Editing a minibinder against a melon dirigent protein

The target is a dirigent protein from Cucumis melo.

Target sequence: MGLRKEKLSHLRLYWQDIQSGKNPTSVQIVPPASNTSSTKFGLIQMINDALTATSDPKSKVWGRAQGFFALASQEKPAAILMAMNFAFVSGKYNGSSLTIFGRNPYMEKVREMAVIGGSGVFRFARGYAKVTTRKINSKTGDAVAEYNIYVFHY

Starting binder sequence: GFYIKMLQYETMFEVLEKNIPSPYAIFAEIILLEEKDEGNLSYVKYLYTITDLDGNKTKYIIDLVLEKIGDKWKKKSIKILSKKVEKN

Computed backbone of the complex, before any changes:
Amino acid sequence: MGLRKEKLSHLRLYWQDIQSGKNPTSVQIVPPASNTSSTKFGLIQMINDALTATSDPKSKVWGRAQGFFALASQEKPAAILMAMNFAFVSGKYNGSSLTIFGRNPYMEKVREMAVIGGSGVFRFARGYAKVTTRKINSKTGDAVAEYNIYVFHY
Amino acid sequence: GFYIKMLQYETMFEVLEKNIPSPYAIFAEIILLEEKDEGNLSYVKYLYTITDLDGNKTKYIIDLVLEKIGDKWKKKSIKILSKKVEKN
């Protein structure tokens, strides 16, 4: 372990959650536990969301956020469990991944989730992600979130 | 130890982003080159690398002095020693 110097890296990525259209990247796999729940408790979405360079969904794709999120609160304000790997498919981190796991009270302006590990250049990674919603379409559920990831690795 | 180092690094990123803003940078890395602690002061030298949308890197060598006040670190001084641009 003493052969390489530690790094602290900052990555800025735009998470593009597309629930609408012919080819959604985010699909419901478990319905809410109750139709009357105001928080949709128990709903699970499987995701394969693009991670792009800017908020424009047509901008360069650096990777994909792959995993699921689940509505995990029975009372307002609603919060979700996010369980994702950010798998890089281009650029200097191509072939590496970061694991994002945490509670996301998505209605708050800024929220924080843990970076609990990674693979490749991110082996032994630890850190956090600050998340801000940039766009949301309330009719379709489509959303763009800015991820600012601060990660300690080698 | 490790927790204290993480607090220093968070302060370092905040200070660097404020003094060397990179609105089009998509990745930044800090590598600690030298460190000397003296009471509540930390004298640190960094390699700070910013990567832009085209993959071009700008590398800075930076001297930073941080002062610990309570449980927080604050910038006391910052000095850019060198700047090098590496095209992708």
């Amino acid at each position: 372990m003493g052969l390489r110097k530690e790094k602290l890296s900052h990555l800025r990525l735009y998470w593009q959650d597309i629930q609408s259209g012919k080819n959604p990247t985010s699909v419901q796999i478990v319905p809410p536990a109750s139709n009357t729940s105001s928080t949709k408790f128990g709903l699970i979405q499987m995701i394969n969301d693009a991670l792009t360079a800017t908020s424009d969904p047509k901008s360069k794709v650096w990777g994909r956020a792959q995993g699921f999120f689940a509505l995990a609160s029975q009372e307002k304000p609603a919060a979700i469990l996010m369980a994702m790997n950010f798998a890089f498919v281009s650029g200097k981190y191509n072939g590496s991944s970061l694991t994002i796991f945490g509670r996301n009270p998505y209605m708050e302006k800024v929220r924080e989730m843990a970076v609990i590990g990674g693979s490749g250049v991110f082996r032994f990674a630890r850190g956090y992600a600050k998340v801000t919603t940039r766009k949301i379409n309330s009719k379709t559920g489509d959303a763009v979130a800015e991820y600012n990831i601060y990660v300690f690795h080698y | 130890g490790f927790y204290i180092k993480m607090l220093q690094y968070e302060t370092m990123f905040e200070v660097l982003e404020k003094n060397i803003p990179s609105p089009y940078a998509i990745f930044a890395e800090i590598i600690l080159l030298e460190e000397k602690d003296e009471g509540n002061l930390s004298y640190v030298k960094y390699l700070y690398t910013i990567t832009d949308l085209d993959g071009n890197k700008t590398k800075y060598i930076i001297d930073l002095v941080l002062e610990k006040i309570g449980d927080k670190w604050k910038k006391k001084s910052i000095k850019i020693l060198s700047k090098k641009v590496e095209k992708n």

Every structure and every effect on binding described here is a computed prediction, not a measurement.

Problem. Binder A28, in the first strand, makes a backbone hydrogen bond with target H10. How does the A28Y variant compare with the starting design in predicted affinity?

Solution. It matches closely, so the starting design stays. The tyrosine keeps the backbone bond, rests against target H10 and hydrogen bonds to target R12. Binder M6 loses contact with target F152, which may offset those gains.

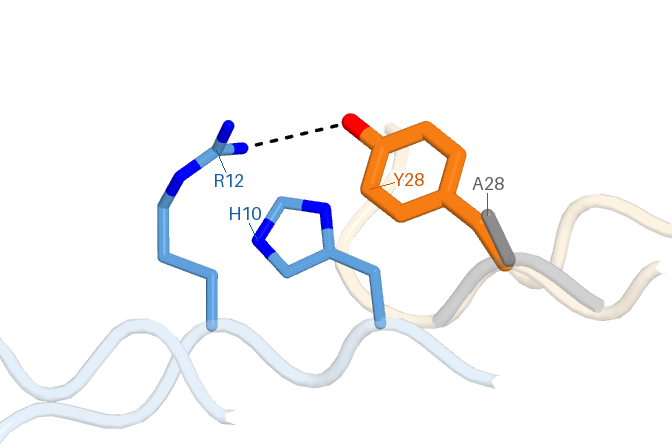
A28Y beside target H10 and R12, with the old side chain gray, the new one orange and target residues blue. The close-ups each come from a single predicted structure, whose polar contacts are dashed; the description keeps to bonds found in a majority of the models.

Problem. Binder K5, in the first helix, only grazes target E6. Is the K5R variant predicted to bind more strongly or more weakly than the starting design?

Solution. More strongly, and K5R is carried forward. The arginine has no lasting target contact, but binder Y9 now meets target Y128 and Y150, and binder E10 also reaches Y150. The benefit may be indirect, through how the helix sits.

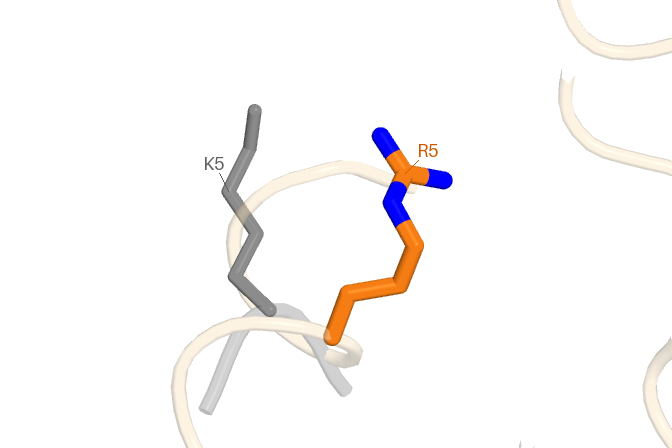
K5R, with the old binder laid onto the new pose and no target residue near enough to draw.

Problem. In the binder's first strand, F27 lies against target L11, L13, W62 and Y93. Binder E29 forms a salt bridge with target K92 and a hydrogen bond with Y93, while binder I30 touches target L8 and bonds to its backbone. Do F27Y, E29Q and I30V together enhance predicted binding?

Solution. No, they diminish it and are dropped. Binder Y27 gains target K92 but loses L13 and W62. Binder Q29 turns to target K7 and S9, and binder V30 keeps only the backbone bond. The helix loses its recent gains, although binder R5 pairs with target E6. Lost hydrophobic contact and the missing K92 salt bridge are plausible causes, but no edit is isolated.

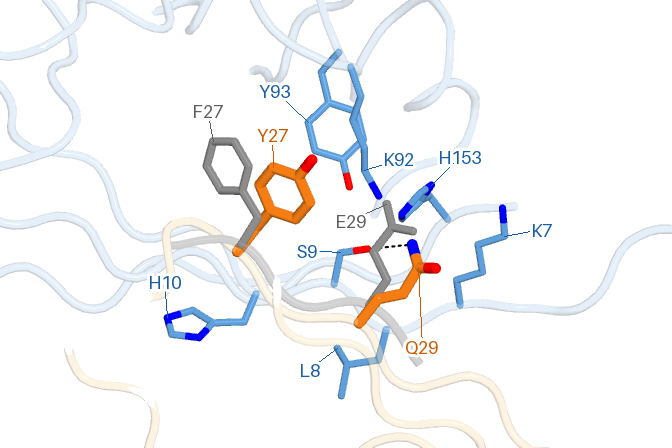
F27Y and E29Q among target K7, L8, S9, H10, K92 and Y93.

Problem. Binder Y9, in the first helix, contacts target L8, Y128 and Y150. Going by the predictions, should Y9M be avoided?

Solution. No, it boosts predicted binding and is kept. The methionine nestles against target L8, Y150 and V151. Binder E17 gains a salt bridge with target R12, while binder E10 loses its contact with target Y128. A flexible nonpolar chain may fit this hydrophobic patch better than a rigid ring.

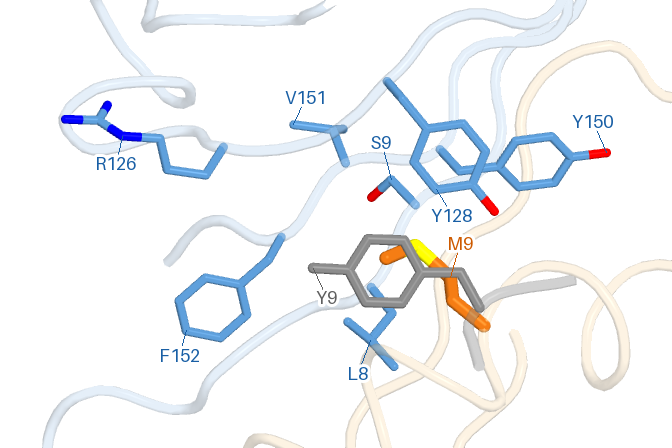
Y9M among target L8, Y128, Y150, V151 and F152.

Problem. Binder I30 sits against target L8, nearby binder L32 brushes target E6, and binder T51, in the second strand, touches and hydrogen bonds to target K92. How does a variant with I30V, L32I and T51Q compare with the best design so far?

Solution. It is predicted to outperform it, and all three edits stay. Binder V30 retains the contact and backbone bond with target L8, which binder I32 just reaches. Binder Q51 leans on target K92 without the hydrogen bond. Binder E29 gains target K7 and S9 but loses its bond to Y93. The strand may settle more favorably, though no single edit can take the credit.

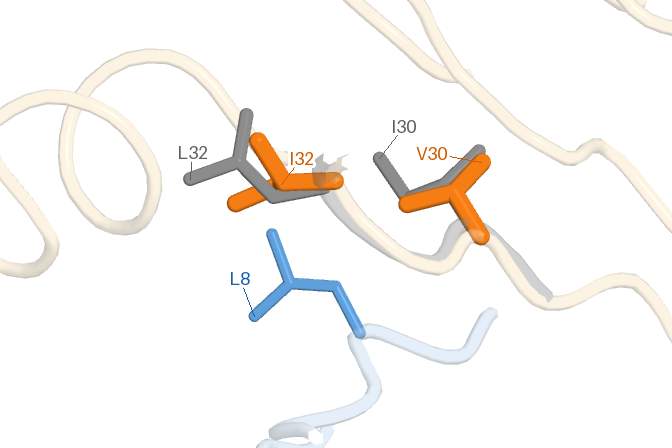
I30V and L32I beside target L8.

Problem. Binder I31, in the first strand, lies along target K5 and K7. Is the I31E variant predicted to be a stronger or weaker binder than the best design so far?

Solution. Neither, it is about on par, and I31 stays. The glutamate touches only target K5 and forms no salt bridge. Exposed lysines are mobile and well hydrated, which may be why a nearby opposite charge earns nothing.

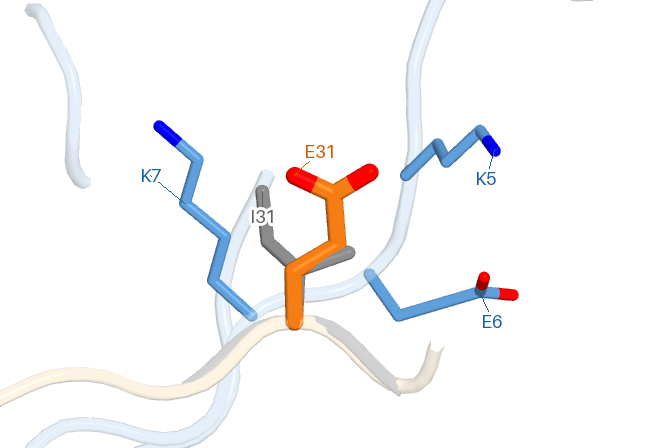
I31E beside target K5, E6 and K7.

Problem. Binder Q51 rests against target K92. Is predicted binding enhanced by Q51L?

Solution. No, it is essentially unaltered, and Q51 stays. Leucine touches the same lysine, suggesting that this contact does not depend on the glutamine's amide.

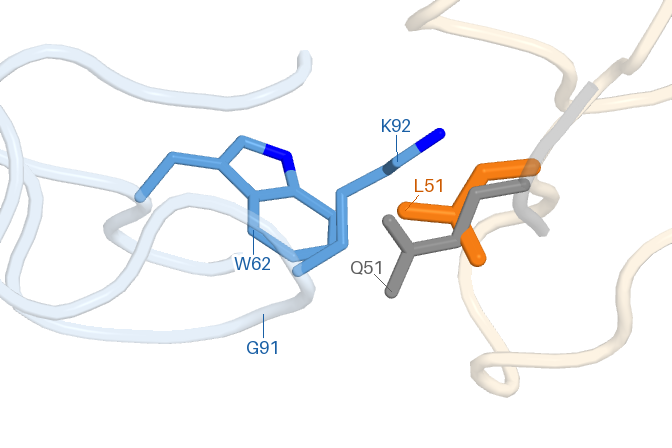
Q51L near target W62, G91 and K92.

Problem. Binder E17, in the first helix, forms a salt bridge with target R12. Should E17W be avoided?

Solution. Yes, predicted binding drops, and the edit is set aside. Tryptophan only skims target R12. Either the lost charge pair or the added bulk could be responsible.

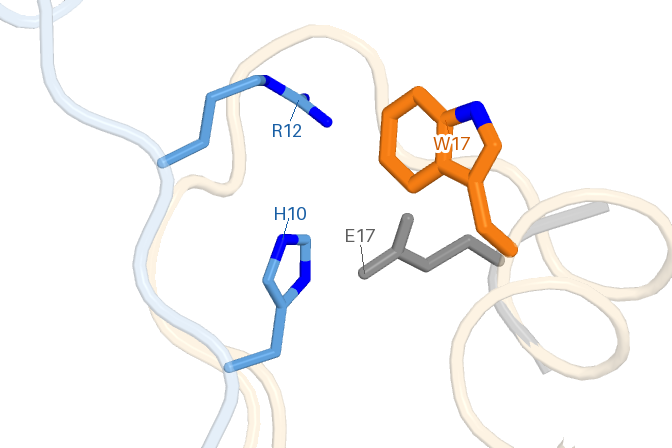
E17W beside target H10 and R12.

Problem. E17A replaces the same binder glutamate, the partner of target R12, with a small side chain. How does this variant compare with the best design so far in predicted affinity?

Solution. It matches closely, and E17 stays. Alanine makes no persistent target contact, so the salt bridge appears dispensable. The tryptophan's penalty therefore probably comes from its bulk.

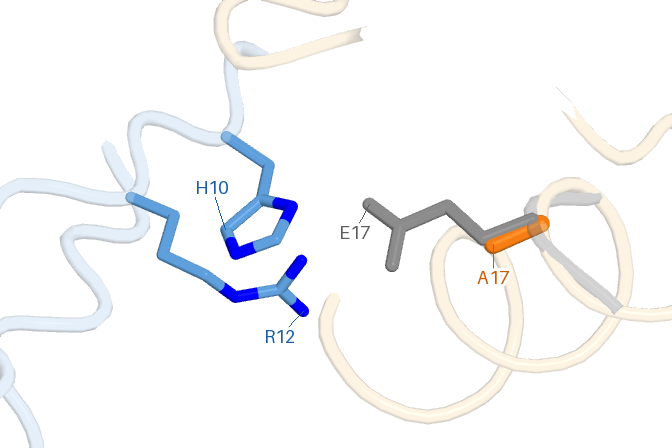
E17A beside target H10 and R12.

Problem. Binder F2, early in the first helix, touches target E6 and F152. Binder I26, in the loop before the first strand, contacts target A53 and W62 and bonds to the backbone of R12. Do F2I and I26P together make a stronger or weaker binder?

Solution. A much stronger one, by prediction, and both edits are kept. Binder I2 has the same partners as before, and binder P26 retains target W62 and the R12 bond while losing A53. These contacts do not explain so large a gain. Proline might hold the loop in shape for strand pairing, but its effect cannot be separated from that of F2I.

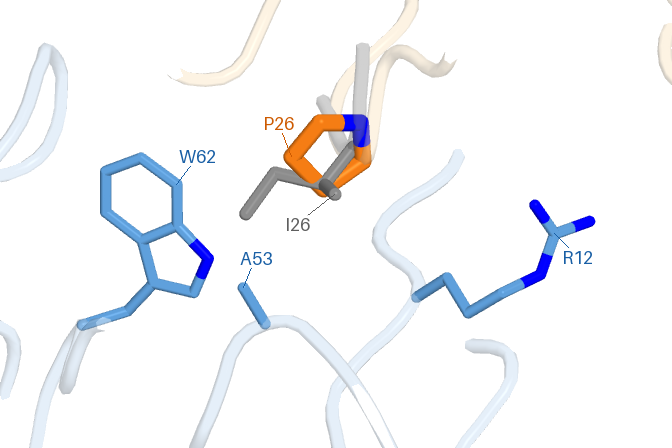
I26P among target R12, A53 and W62.

Problem. Binder A28 still makes only its backbone bond with target H10. With the surroundings now changed, does A28Y enhance predicted binding?

Solution. No, it is again essentially unaltered, and A28 stays. The ring lies against target H10, and binder M12, E17 and F27 gain contacts with target L8, H10 and F88, respectively. Meanwhile binder Y24, F27 and E29 lose a hydrogen bond to target A53, contact with K92 and a salt bridge with K7, respectively. The gains and losses seem to cancel.

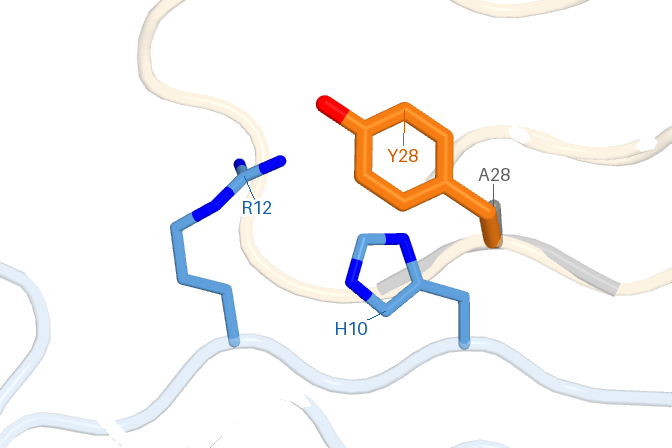
A28Y beside target H10 and R12.

Problem. Binder E10, in the first helix, now hydrogen bonds to target Y128, forms a salt bridge with K130 and touches Y150. Should E10L be avoided?

Solution. Yes, predicted binding drops sharply, so E10 stays. Leucine still touches both target tyrosines but can make neither polar bond. Binder M9 shifts from target Y150 and V151 to F152, and target E6 trades binder I2 for R5. The glutamate's polar bonds probably anchor the helix.

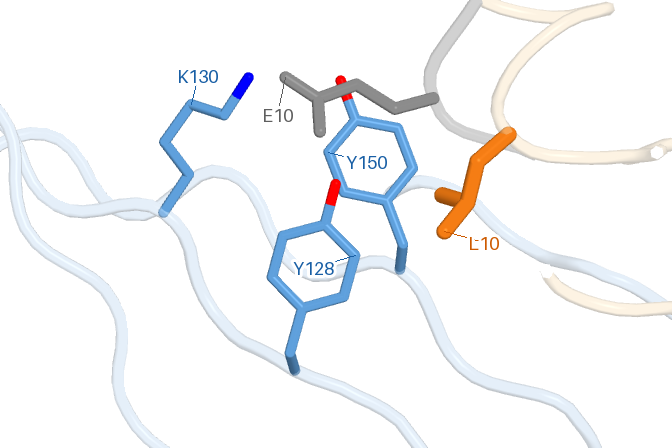
E10L among target Y128, K130 and Y150.

Problem. Binder F13, in the first helix, nestles among target L8, S9, H10 and Y150. Binder A28 pairs with the backbone of target H10, and binder L47, in the second strand, has no regular target contact. How does a variant with F13M, A28Y and L47Y compare with the best design so far?

Solution. It falls far short in predicted affinity and is discarded. The binder cannot be placed reliably on the target, so there are no new contacts to interpret. Since A28Y alone is neutral, suspicion falls on losing the F13 ring or disturbing the binder's fold with L47Y, but neither is isolated.

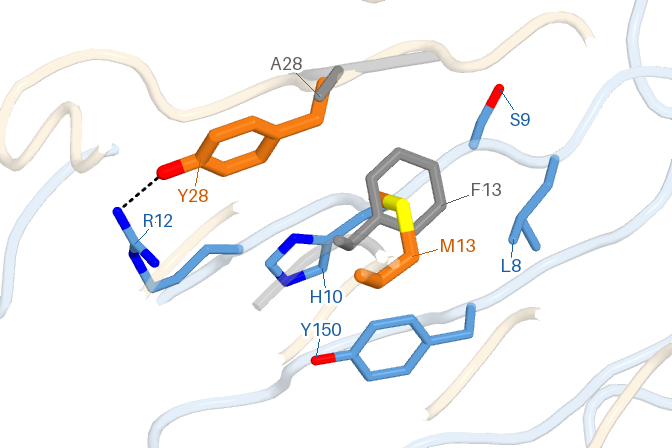
F13M and A28Y with target L8, S9, H10, R12 and Y150.

Problem. Binder I2 touches target E6 and F152, binder A28 bonds to target H10, and binder Q51 leans on target K92. Do I2W, A28N and Q51L together strengthen or weaken predicted binding?

Solution. They weaken it greatly, and none is kept. Binder W2 retains only target F152, binder N28 keeps the backbone bond, and binder L51 loses steady contact. Binder Y24 loses its bond to target A53, although binder M12 and E17 gain target L8 and H10. Q51L alone is neutral, so bulk at position 2 or asparagine's low preference for strands is a likelier cause.

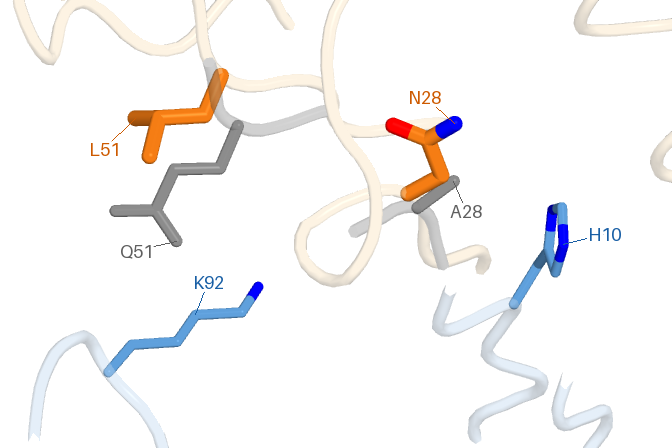
A28N and Q51L with target H10 and K92.

Problem. Binder M9 contacts target L8, Y150 and V151, binder E10 engages target Y128, K130 and Y150, and binder V30 pairs with target L8. Is predicted binding enhanced by combining M9R, E10Q and V30I?

Solution. No, it is greatly diminished, and the edits are dropped. Binder R9 forms a salt bridge with target E6 and touches L8 and F152, leaving Y150 and V151. Binder Q10 merely touches target Y128, while binder I30 keeps the valine's contacts. Target R12 gains bonds to the binder's loop backbone but loses its salt bridge. The resemblance to E10L suggests a lost helix anchor, though the edits cannot be judged separately.

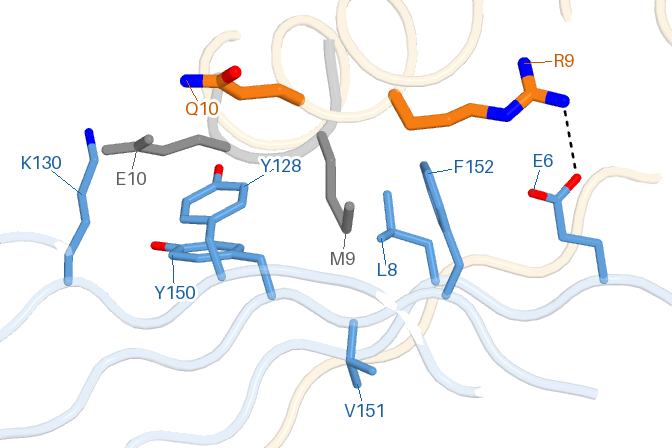
M9R and E10Q among target E6, L8, Y128, K130, Y150, V151 and F152.

The best design overall carries F2I, K5R, Y9M, I26P, I30V, L32I and T51Q, and is predicted to bind far better than the starting design.

Final binder sequence: GIYIRMLQMETMFEVLEKNIPSPYAPFAEVIILEEKDEGNLSYVKYLYTIQDLDGNKTKYIIDLVLEKIGDKWKKKSIKILSKKVEKN

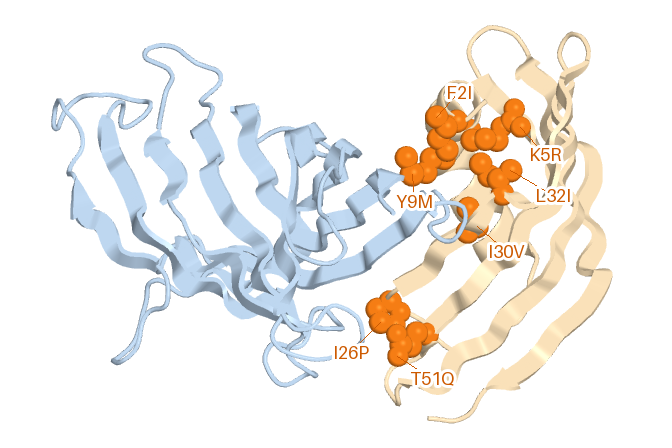
The final complex, with the target pale blue, the binder pale orange and side chains that differ from the start as orange spheres.

The predictions favor a binder that pairs a strand with the target's own and lays a helix alongside. Binder positions 26, 28 and 30 make backbone bonds to target R12, H10 and L8. Proline, alanine and valine fill these positions in the best design, though the proline and valine arrive only alongside other edits. Between them, binder F27 covers target L11, L13, W62 and Y93, and acidic binder E29 pairs with target K7 and K92.

On the helix, the predictions favor a flexible hydrophobic residue at position 9, against target L8, Y150 and V151, and glutamate at position 10, for target Y128 and K130. Arginine at position 5 seems to help indirectly. Less certainly, position 13 suits an aromatic ring, and position 2 a medium-sized hydrophobic residue against target F152.

The predictions argue against removing the charge at binder position 10 or putting tryptophan at 17. They show no clear reward for tyrosine at 28, glutamate at 31 or leucine at 51, so an added contact or a plausible charge match is not enough on its own.